Nanobody candidates against a helicase loader/inhibitor from uncultured Oscillibacter sp.

The target was a replicative helicase loader/inhibitor from uncultured Oscillibacter sp., and the stretch used may be a single domain of it. Target sequence: MTFEETGIIMDILKTAYPQFYSGPNAPDRVKTLRLWAEMFARDGVALVAAAVKALIESDSKGFPPHIGAVKEKLRFISGGNEITEAEAQCH

The binder was a nanobody (VHH), a single antibody domain that reaches its target mainly through three loops, CDR1, CDR2 and CDR3. Starting sequence: EVQLVESGGGLVQPGGSLRLSCVGSGRVISTSSVGWYRQAPGQEPEFLARILSIGIIIYADSVKGRFTISRDLAKSTVYLQMDYLKPEDTAVYYCNAFNSLTDLDAWGQGTQVTVSS

Backbone model:
Amino acid sequence: MTFEETGIIMDILKTAYPQFYSGPNAPDRVKTLRLWAEMFARDGVALVAAAVKALIESDSKGFPPHIGAVKEKLRFISGGNEITEAEAQCH
Amino acid sequence: EVQLVESGGGLVQPGGSLRLSCVGSGRVISTSSVGWYRQAPGQEPEFLARILSIGIIIYADSVKGRFTISRDLAKSTVYLQMDYLKPEDTAVYYCNAFNSLTDLDAWGQGTQVTVSS
């Protein structure tokens, strides 16, 4: 996803975890956007948002997902879709 | 300048329905993540629902299945359909627009919803 698209992911995180993103210990907004854009440069924003949403919905501890957790969730989603992509390739 | 105006609040009986509207100025509805919050007297604001600029929707567990967020980009409006209303849904309802790219965090003035027999 692009730097601009990363803003959408931050909107999700700020919605679900306002205390982590608005206090004196909140991460720098621009640095956070830049880091996530770099780490997910080859991932589509729709899939990244879906992964983040799923992790938020399963979170029982009240902590925002870190990048590694989102990467892991994307592998599960992509692995399921990869079979469908292979079938489409047969024509 | 970003402006958000809520409407559609009022008095309704338990079990009734209301549809709230949030009209946004300029392109705010299409370029921002727009959500609904509520606040009852003496309580902290509660998140209800948000629609992202790309159309992905998030609901709070407390309203899932009863409240529906939607938007009409042609009318620059985000809606909150509230069904099966209960007395505990009584609050001031606020529209909010986030855009973390531009550091936008804008609020409407709110609309009162009262659920009482």

Residues in both chains were numbered sequentially along the sequences shown, so nanobody positions do not follow an antibody numbering scheme. Structures and outcomes alike were computed, not measured: the effects below are what a structure prediction model expects, and real binding may differ.

The site was a helical surface on the target. One part ran from Phe3 to Thr15, and Arg29, Leu33 and the stretch from Val45 to Glu57 supplied the rest. It mixed greasy residues (Phe3, Ile8, Ile12, Val45, Ala46, Ala49) with charged ones (Asp11, Lys14, Arg29, Lys53, Glu57).

In the starting model, the binder's CDR3 covered one side of this surface. Its Phe98 lay against target Asp11 and Lys14, and Ser100 sat by Gly7 and Met10 with hydrogen bonds to Asp11 and Arg29. Leu101 rested on Phe3 and Glu4, and Asp103 formed a salt bridge with Arg29. CDR1 contributed Ser33, hydrogen-bonded to Asp11. CDR2 contributed Arg50 against Thr15, Leu52 against Ile8 and Ile12, Ile54 against Ile8 and Val45, and Ile58 against Ile12, while the backbone of Ile57 hydrogen-bonded to Lys53. From the framework, Phe47 touched Thr15 and Lys64 paired with Glu57. This design was the first baseline, and each candidate below was compared with the baseline of its moment.

The first candidate carried p.Ile54Ser in CDR2 and p.Asp103Asn in CDR3. Predicted binding was much weakened relative to the baseline. Ile54 had rested on the target's Ile8 and Val45, and Asp103 had paired with Arg29; the model could not place either replacement reliably. Serine is small and polar where the target is greasy, and asparagine has no charge to offer Arg29, so both changes probably hurt, though their shares could not be separated. The starting design remained the baseline.

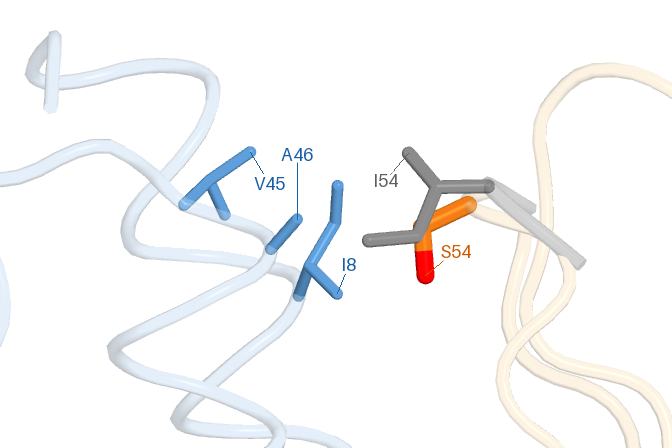
Close-up of p.Ile54Ser, laid onto the earlier design's pose, with the old side chain in gray, the new one in orange and target residues Ile8, Val45 and Ala46 in blue. Dashes in these pictures mark polar contacts in a single prediction; only those that persist from model to model count as bonds in the text.

The next candidate paired two neighboring CDR3 mutations, p.Ser100Asp and p.Leu101Tyr. For this pair, the model expected binding to fall steeply. Ser100 had nestled by Gly7 and Met10 and hydrogen-bonded to Asp11, while Leu101 had covered Phe3 and Glu4. Neither new residue received a dependable position. A likely problem was charge, since Asp100 would have brought a second negative group towards the target's Asp11. What the tyrosine did could not be told apart. The baseline did not change.

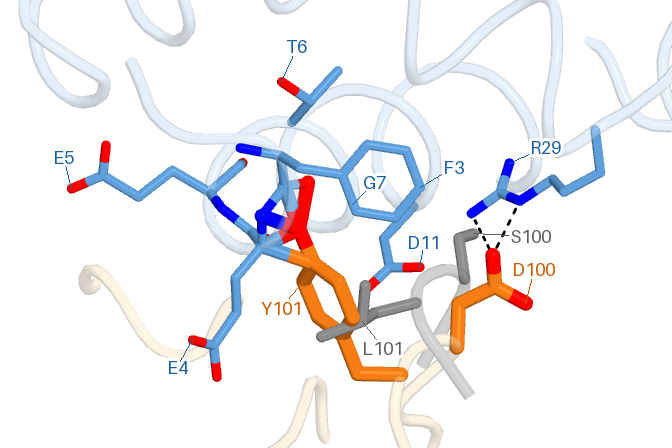
Close-up of p.Ser100Asp and p.Leu101Tyr, with target residues Phe3, Glu4, Glu5, Thr6, Gly7, Asp11 and Arg29.

Then came p.Ser33Ile in CDR1 together with p.Ile57Phe in CDR2. With both in place, the binder appeared in the model to underperform the baseline by a wide margin. Ser33 had hydrogen-bonded to the target's Asp11, whereas Ile57 had used its backbone to hydrogen-bond to Lys53. The new contacts could not be read with any certainty. Isoleucine cannot form a side-chain hydrogen bond, which may explain part of the loss at Asp11, but the phenylalanine may have contributed too. The starting design was kept.

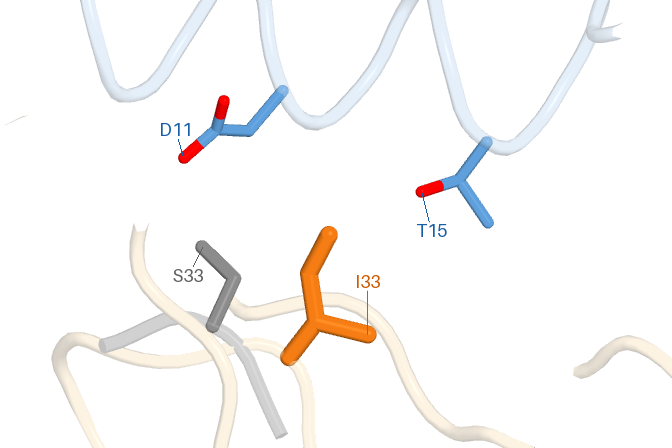
Close-up of p.Ser33Ile, with target residues Asp11 and Thr15.

A single mutation followed in CDR2, p.Ile58Pro. Predicted binding was severely weakened relative to the baseline. Ile58 had sat against the target's Ile12, one greasy side chain on another, and the model gave no reliable placement for the proline. Because the mutation stood alone, the predicted loss belonged to it. Proline's rigid ring is a poor stand-in for a flexible isoleucine side chain and restricts the backbone, which may have disturbed the loop. The baseline stayed put.

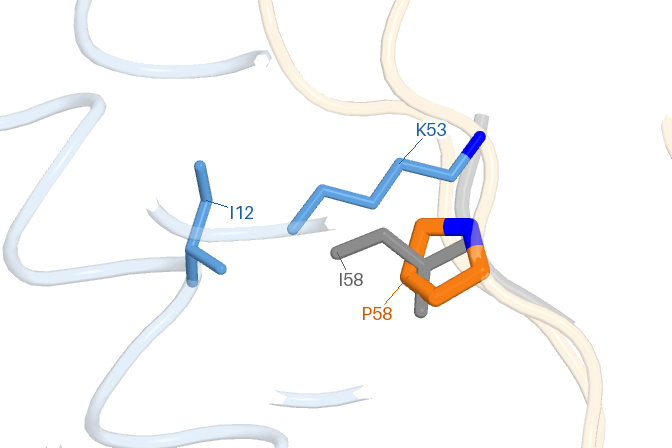
Close-up of p.Ile58Pro, laid onto the earlier design's pose, with target residues Ile12 and Lys53.

Two more CDR2 positions changed together in p.Arg50Leu with p.Ile56Asn. For this candidate, the model expected binding to drop sharply. Arg50 had touched Thr15 and hydrogen-bonded to it, while Ile56 had made only marginal contact with Ala46, Ala49 and Lys53. Neither replacement settled into a trustworthy position. Asparagine's polar side chain probably suited the alanines less well than isoleucine did, but the pair left open how much the leucine mattered. The candidate was not carried forward.

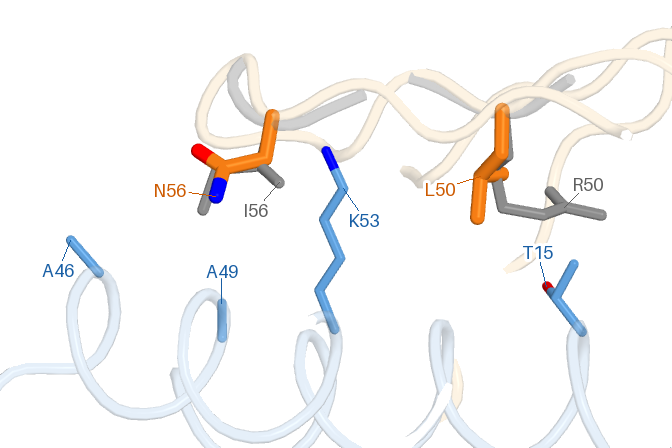
Close-up of p.Arg50Leu and p.Ile56Asn, with target residues Thr15, Ala46, Ala49 and Lys53.

In CDR3, p.Asp103Gly was tried alone. With it in place, the binder appeared in the model to underperform the baseline, plainly but less drastically than the candidates before it. Asp103 had formed a salt bridge with the target's Arg29, and Gly103 only grazed that residue. Elsewhere, the binder's Asp105 gained a salt bridge with Lys14, while Phe98 lost its contact with Asp11. Glycine has neither charge nor side chain, so the lost pairing with Arg29 was the probable cause, and the new salt bridge evidently did not make up for it. The baseline held.

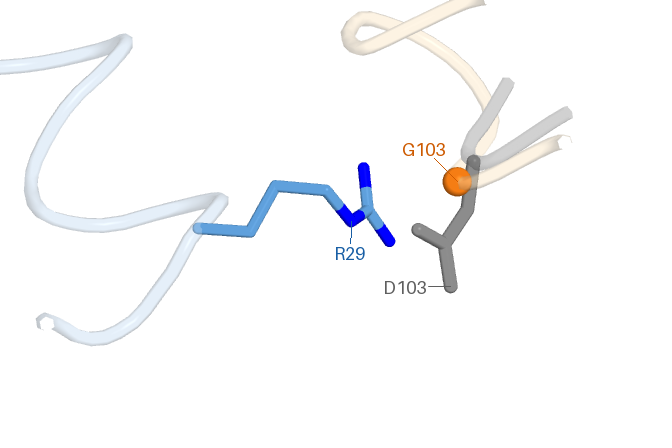
Close-up of p.Asp103Gly, with target residue Arg29.

The same position was then given the opposite charge, p.Asp103Lys. Predicted binding was heavily weakened relative to the baseline. The original aspartate had been paired with Arg29; the model could not settle the lysine anywhere with assurance. Two positive side chains repel each other, so Lys103 probably did more than forfeit the salt bridge, which would fit a larger predicted loss than glycine's. Asp103 was retained.

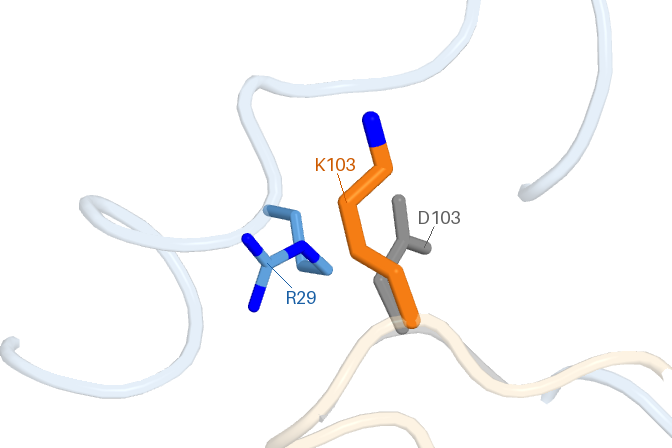
Close-up of p.Asp103Lys, with target residue Arg29.

Another CDR3 pair was p.Phe98Leu with p.Asn99Arg. For these two, the model expected binding to fall a long way. Phe98 had lain against Asp11 and the long side chain of Lys14, and Asn99 had only brushed Asp11. No new contacts could be assigned reliably. An arginine beside Asp11 might have been expected to help by charge, yet no such benefit appeared, and the contacts did not show which mutation was responsible. The baseline was unchanged.

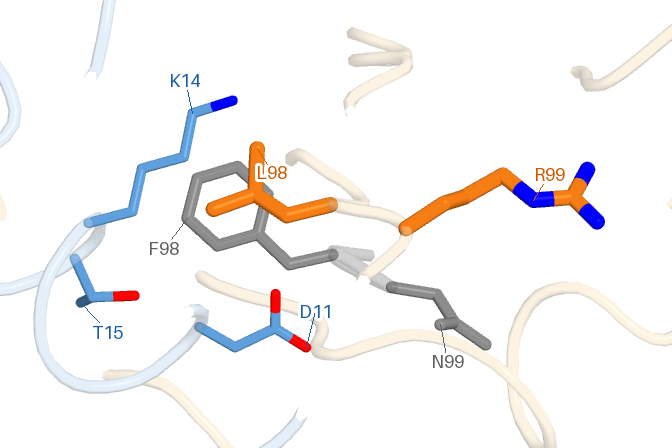
Close-up of p.Phe98Leu and p.Asn99Arg, with target residues Asp11, Lys14 and Thr15.

CDR2 was revisited with p.Arg50Met and p.Ile54Tyr. With both in place, the binder appeared in the model to trail the baseline badly. The baseline's Arg50 had hydrogen-bonded to Thr15, and its Ile54 had filled a greasy spot by Ile8 and Val45. Both replacements were left without a dependable position. Tyrosine is larger than isoleucine and carries a polar hydroxyl, so it may have fitted that spot poorly, although the methionine could not be cleared. Neither mutation was kept.

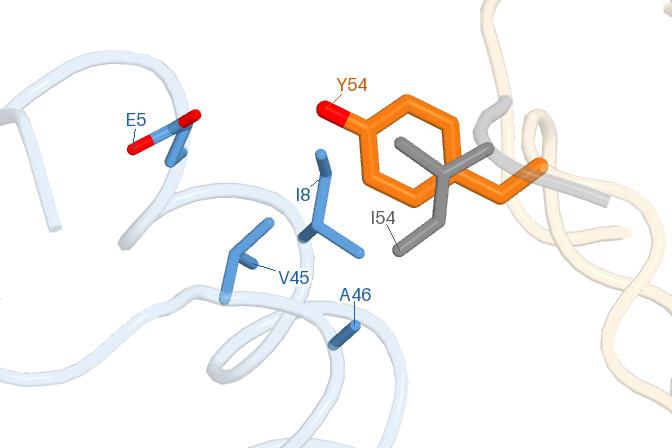
Close-up of p.Ile54Tyr, with target residues Glu5, Ile8, Val45 and Ala46.

The next candidate joined p.Ile58Tyr in CDR2 to p.Leu101Met in CDR3. Predicted binding was greatly weakened relative to the baseline. Ile58 had rested on Ile12, and Leu101 had covered Phe3 and Glu4 while its backbone hydrogen-bonded to Arg29. Where the new side chains would sit remained uncertain. The bulk of the tyrosine is one possible reason, but methionine is also a greasy residue, and the contacts did not explain why the pair did so badly. The starting design stayed on as baseline.

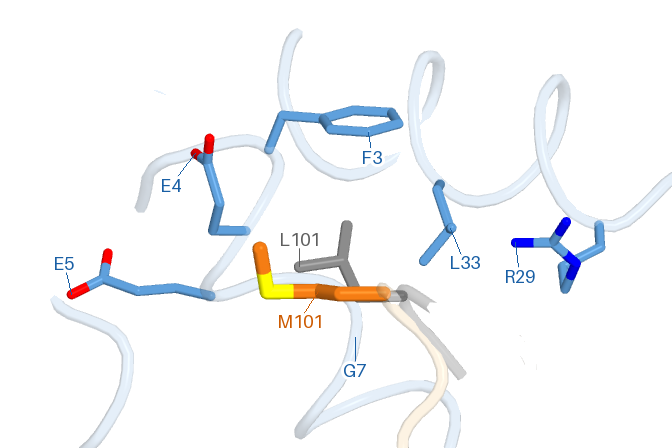
Close-up of p.Leu101Met, laid onto the earlier design's pose, with target residues Phe3, Glu4, Glu5, Gly7, Arg29 and Leu33.

Serine returned at position 54 in p.Ser33Asn with p.Ile54Ser. For this candidate, the model expected binding to fall markedly. Ser33 had been hydrogen-bonded to Asp11, and Ile54 had sat on Ile8 and Val45; neither new residue was modelled with any certainty. As before, a small polar serine was probably a poor partner for two greasy target residues. Asn33 can still hydrogen-bond, but it is larger than serine, and its own effect stayed hidden. The baseline was not replaced.

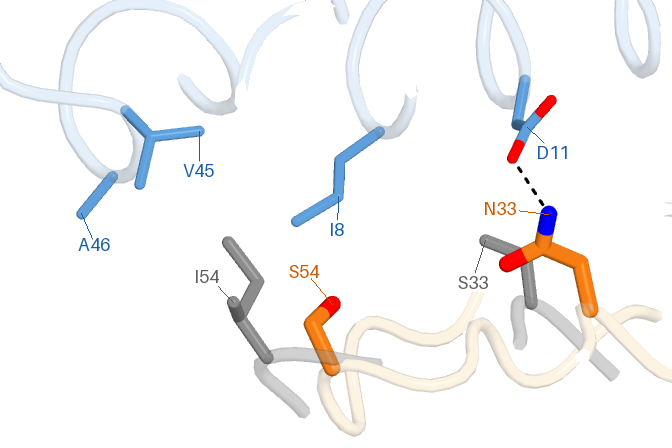
Close-up of p.Ser33Asn and p.Ile54Ser, with target residues Ile8, Asp11, Val45 and Ala46.

Two conservative CDR2 mutations came next, p.Ser53Thr and p.Ile58Leu. With both in place, the binder appeared in the model to outbind the baseline. Position 53 only skimmed the target's Ile8 before and after. Ile58 had touched Ile12 alone, whereas Leu58 reached Ile12, Thr15 and Lys53. The broader contact of the leucine was the likelier source of the gain, though the threonine was never tested apart from it. Both mutations were carried forward in a new baseline.

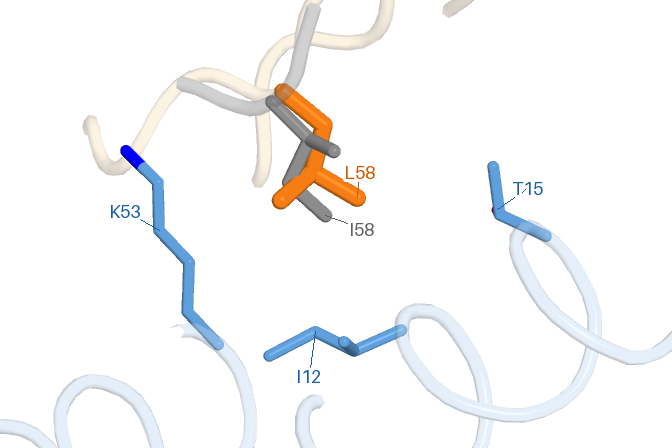
Close-up of p.Ile58Leu, with target residues Ile12, Thr15 and Lys53.

On that new baseline, CDR3 received p.Leu101Trp and p.Asp103Ser. Predicted binding was weakened relative to the baseline, and by a large amount. Leu101 had lain over Phe3 and Glu4, next to the salt bridge between Asp103 and Arg29. The model offered no firm location for either replacement. Serine is uncharged and could not restore that salt bridge, a probable part of the loss; the much larger tryptophan may have added to it. The baseline with Thr53 and Leu58 stood.

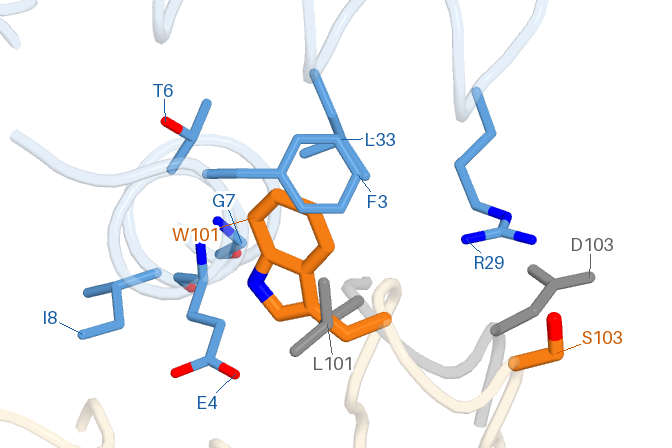
Close-up of p.Leu101Trp and p.Asp103Ser, laid onto the earlier design's pose, with target residues Phe3, Glu4, Thr6, Gly7, Ile8, Arg29 and Leu33.

Position 98 was then changed alone, p.Phe98Met. For this mutation, the model expected binding to rise. Phenylalanine and methionine touched the same two target residues, Asp11 and Lys14, so the listed contacts did not explain the improvement. Methionine is flexible and unbranched, and it may simply have settled more easily along this charged patch. Met98 joined Thr53 and Leu58 in the baseline.

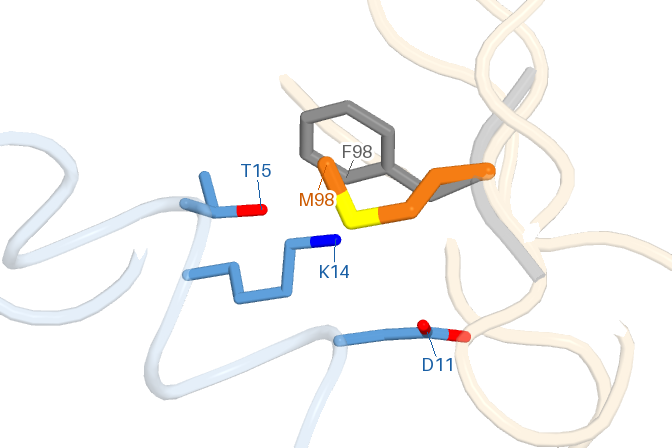
Close-up of p.Phe98Met, with target residues Asp11, Lys14 and Thr15.

The following candidate combined p.Ser100Lys and p.Asp103Asn. With both in place, the binder appeared in the model to fall far short of the baseline. Ser100 had fitted beside Gly7 and Met10 and hydrogen-bonded to Asp11, and Asp103 had held Arg29. Reliable positions were lacking for both new residues. Lysine could in principle attract Asp11, but it is far longer than serine and may not have fitted, while asparagine gave up the charge facing Arg29. The two effects could not be divided. The baseline with Met98 was kept.

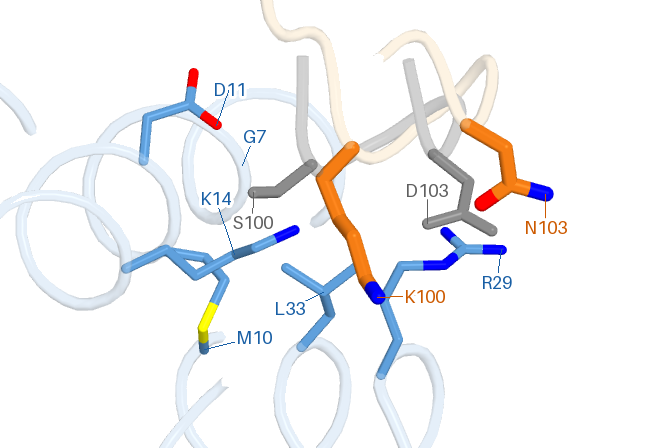
Close-up of p.Ser100Lys and p.Asp103Asn, laid onto the earlier design's pose, with target residues Gly7, Met10, Asp11, Lys14, Arg29 and Leu33.

In CDR2, p.Arg50Ser was tested alone. Predicted binding was weakened relative to the baseline, a plain loss rather than a collapse. Arg50 had rested on Thr15 and hydrogen-bonded to it; Ser50 was left with only slight contact there. Serine is much shorter than arginine, so it probably could not cover the threonine. Arg50 remained in the baseline.

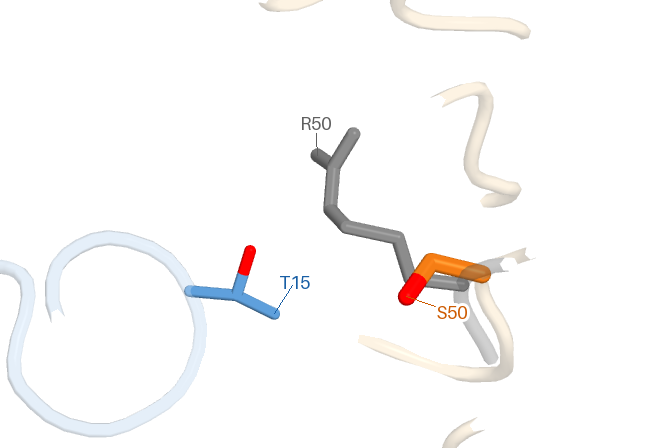
Close-up of p.Arg50Ser, with target residue Thr15.

Positions 100 and 103 changed together once more, as p.Ser100Asn and p.Asp103Lys. For this pair, the model expected binding to plunge. The baseline's Ser100 sat by Gly7 and Met10 with hydrogen bonds to Asp11 and Arg29, and Asp103 paired with Arg29. Neither substitute was placed dependably. Repulsion between Lys103 and Arg29 was the most probable cause, in keeping with the earlier result for lysine alone, and the asparagine's part stayed unknown. Nothing was carried forward.

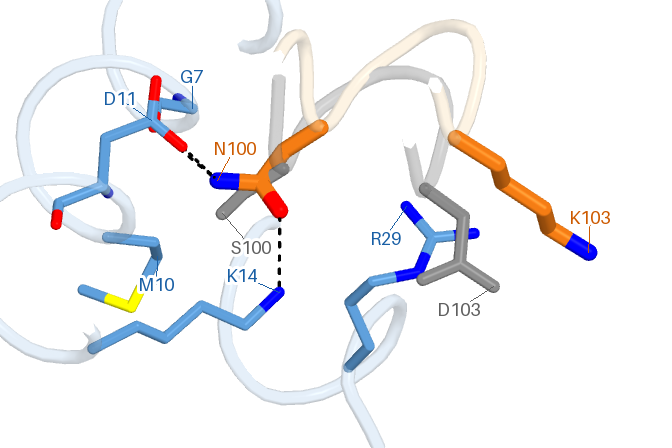
Close-up of p.Ser100Asn and p.Asp103Lys, with target residues Gly7, Met10, Asp11, Lys14 and Arg29.

The next candidate changed both of the binder's neighbors to Asp11, with p.Ser33Arg in CDR1 and p.Met98Ser in CDR3. With both in place, the binder appeared in the model to underperform the baseline severely. Ser33 had hydrogen-bonded to Asp11, and Met98 had covered Asp11 and Lys14. The model was unsure where either new side chain belonged. Arginine's opposite charge to Asp11 brought no visible benefit, perhaps because it is so much bulkier than serine, and Ser98 was probably too small to replace methionine's contact. The baseline was untouched.

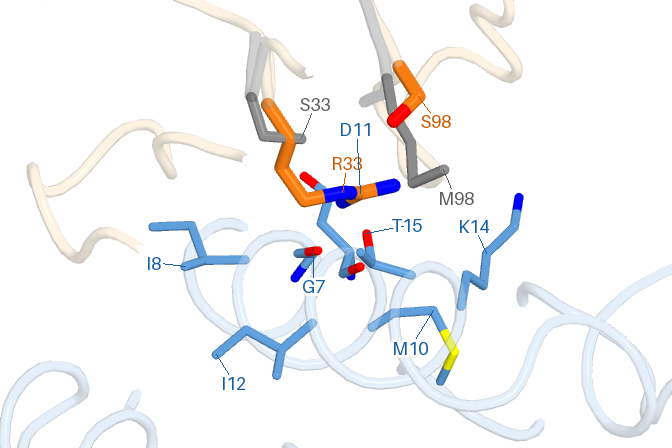
Close-up of p.Ser33Arg and p.Met98Ser, laid onto the earlier design's pose, with target residues Gly7, Ile8, Met10, Asp11, Ile12, Lys14 and Thr15.

Finally, CDR2 took p.Arg50Ile and p.Ile56Leu. Predicted binding was improved relative to the baseline. Ile50 kept the contact with Thr15 but gave up arginine's hydrogen bond. Leu56 held on to Ala49 and added Lys53, and the binder's Leu58 moved away from Thr15 and Lys53 towards the target's Ile56 and Glu57 while keeping Ile12. More greasy contact across CDR2 may have outweighed the lost hydrogen bond, but the two mutations were not separated. Both were adopted.

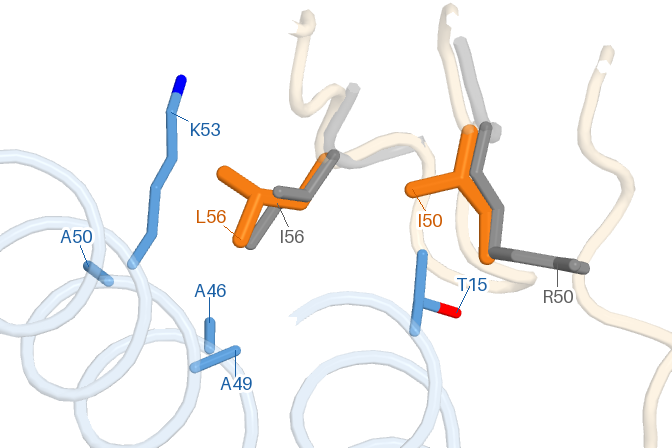
Close-up of p.Arg50Ile and p.Ile56Leu, with target residues Thr15, Ala46, Ala49, Ala50 and Lys53.

This last candidate was the best overall, and the model ranked it far above the starting design. It carried p.Arg50Ile, p.Ser53Thr, p.Ile56Leu, p.Ile58Leu and p.Phe98Met. Best sequence: EVQLVESGGGLVQPGGSLRLSCVGSGRVISTSSVGWYRQAPGQEPEFLAIILTIGLILYADSVKGRFTISRDLAKSTVYLQMDYLKPEDTAVYYCNAMNSLTDLDAWGQGTQVTVSS

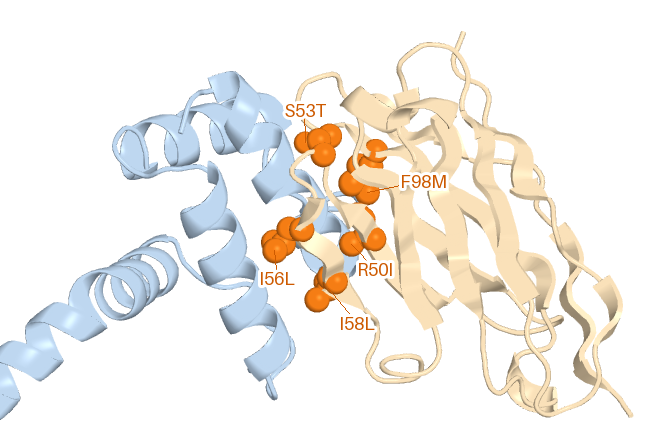
The whole complex, with the target in pale blue, the binder in pale orange and the side chains that differ from the start shown as orange spheres.

Taken together, the predictions favored a binder that matched the two characters of this site. Facing Arg29, they favored a negative charge at position 103: glycine and lysine each lost ground alone, and asparagine and serine did so in company. Around Asp11, they favored the small serines at 33 and 100. Every replacement there, whether greasy, charged or a larger polar residue, came with a large predicted loss, but always alongside another mutation, so that advice is tentative. At 98, methionine was favored over phenylalanine on its own evidence; leucine and serine failed only in pairs.

Along the greasy part of the site, the predictions favored medium-sized aliphatic side chains in CDR2. Leucine looked best at 58, where proline was clearly harmful. Isoleucine at 54 was safer than serine or tyrosine, and leucine at 101 safer than tyrosine, methionine or tryptophan, though all of those alternatives were tested with partners. At 56, leucine appeared in an improved pair and asparagine in a failed one. Position 50 was subtler: serine alone was too little, isoleucine worked beside Leu56, and leucine and methionine fell in other pairs, so greasiness alone did not guarantee a gain. Phe47, Leu52 and Lys64 kept their contacts in the best model and were never varied, so the predictions offered no reason to disturb them. What to avoid, on this evidence, was positive charge near Arg29, small polar residues over Ile8 and Val45, and proline at 58.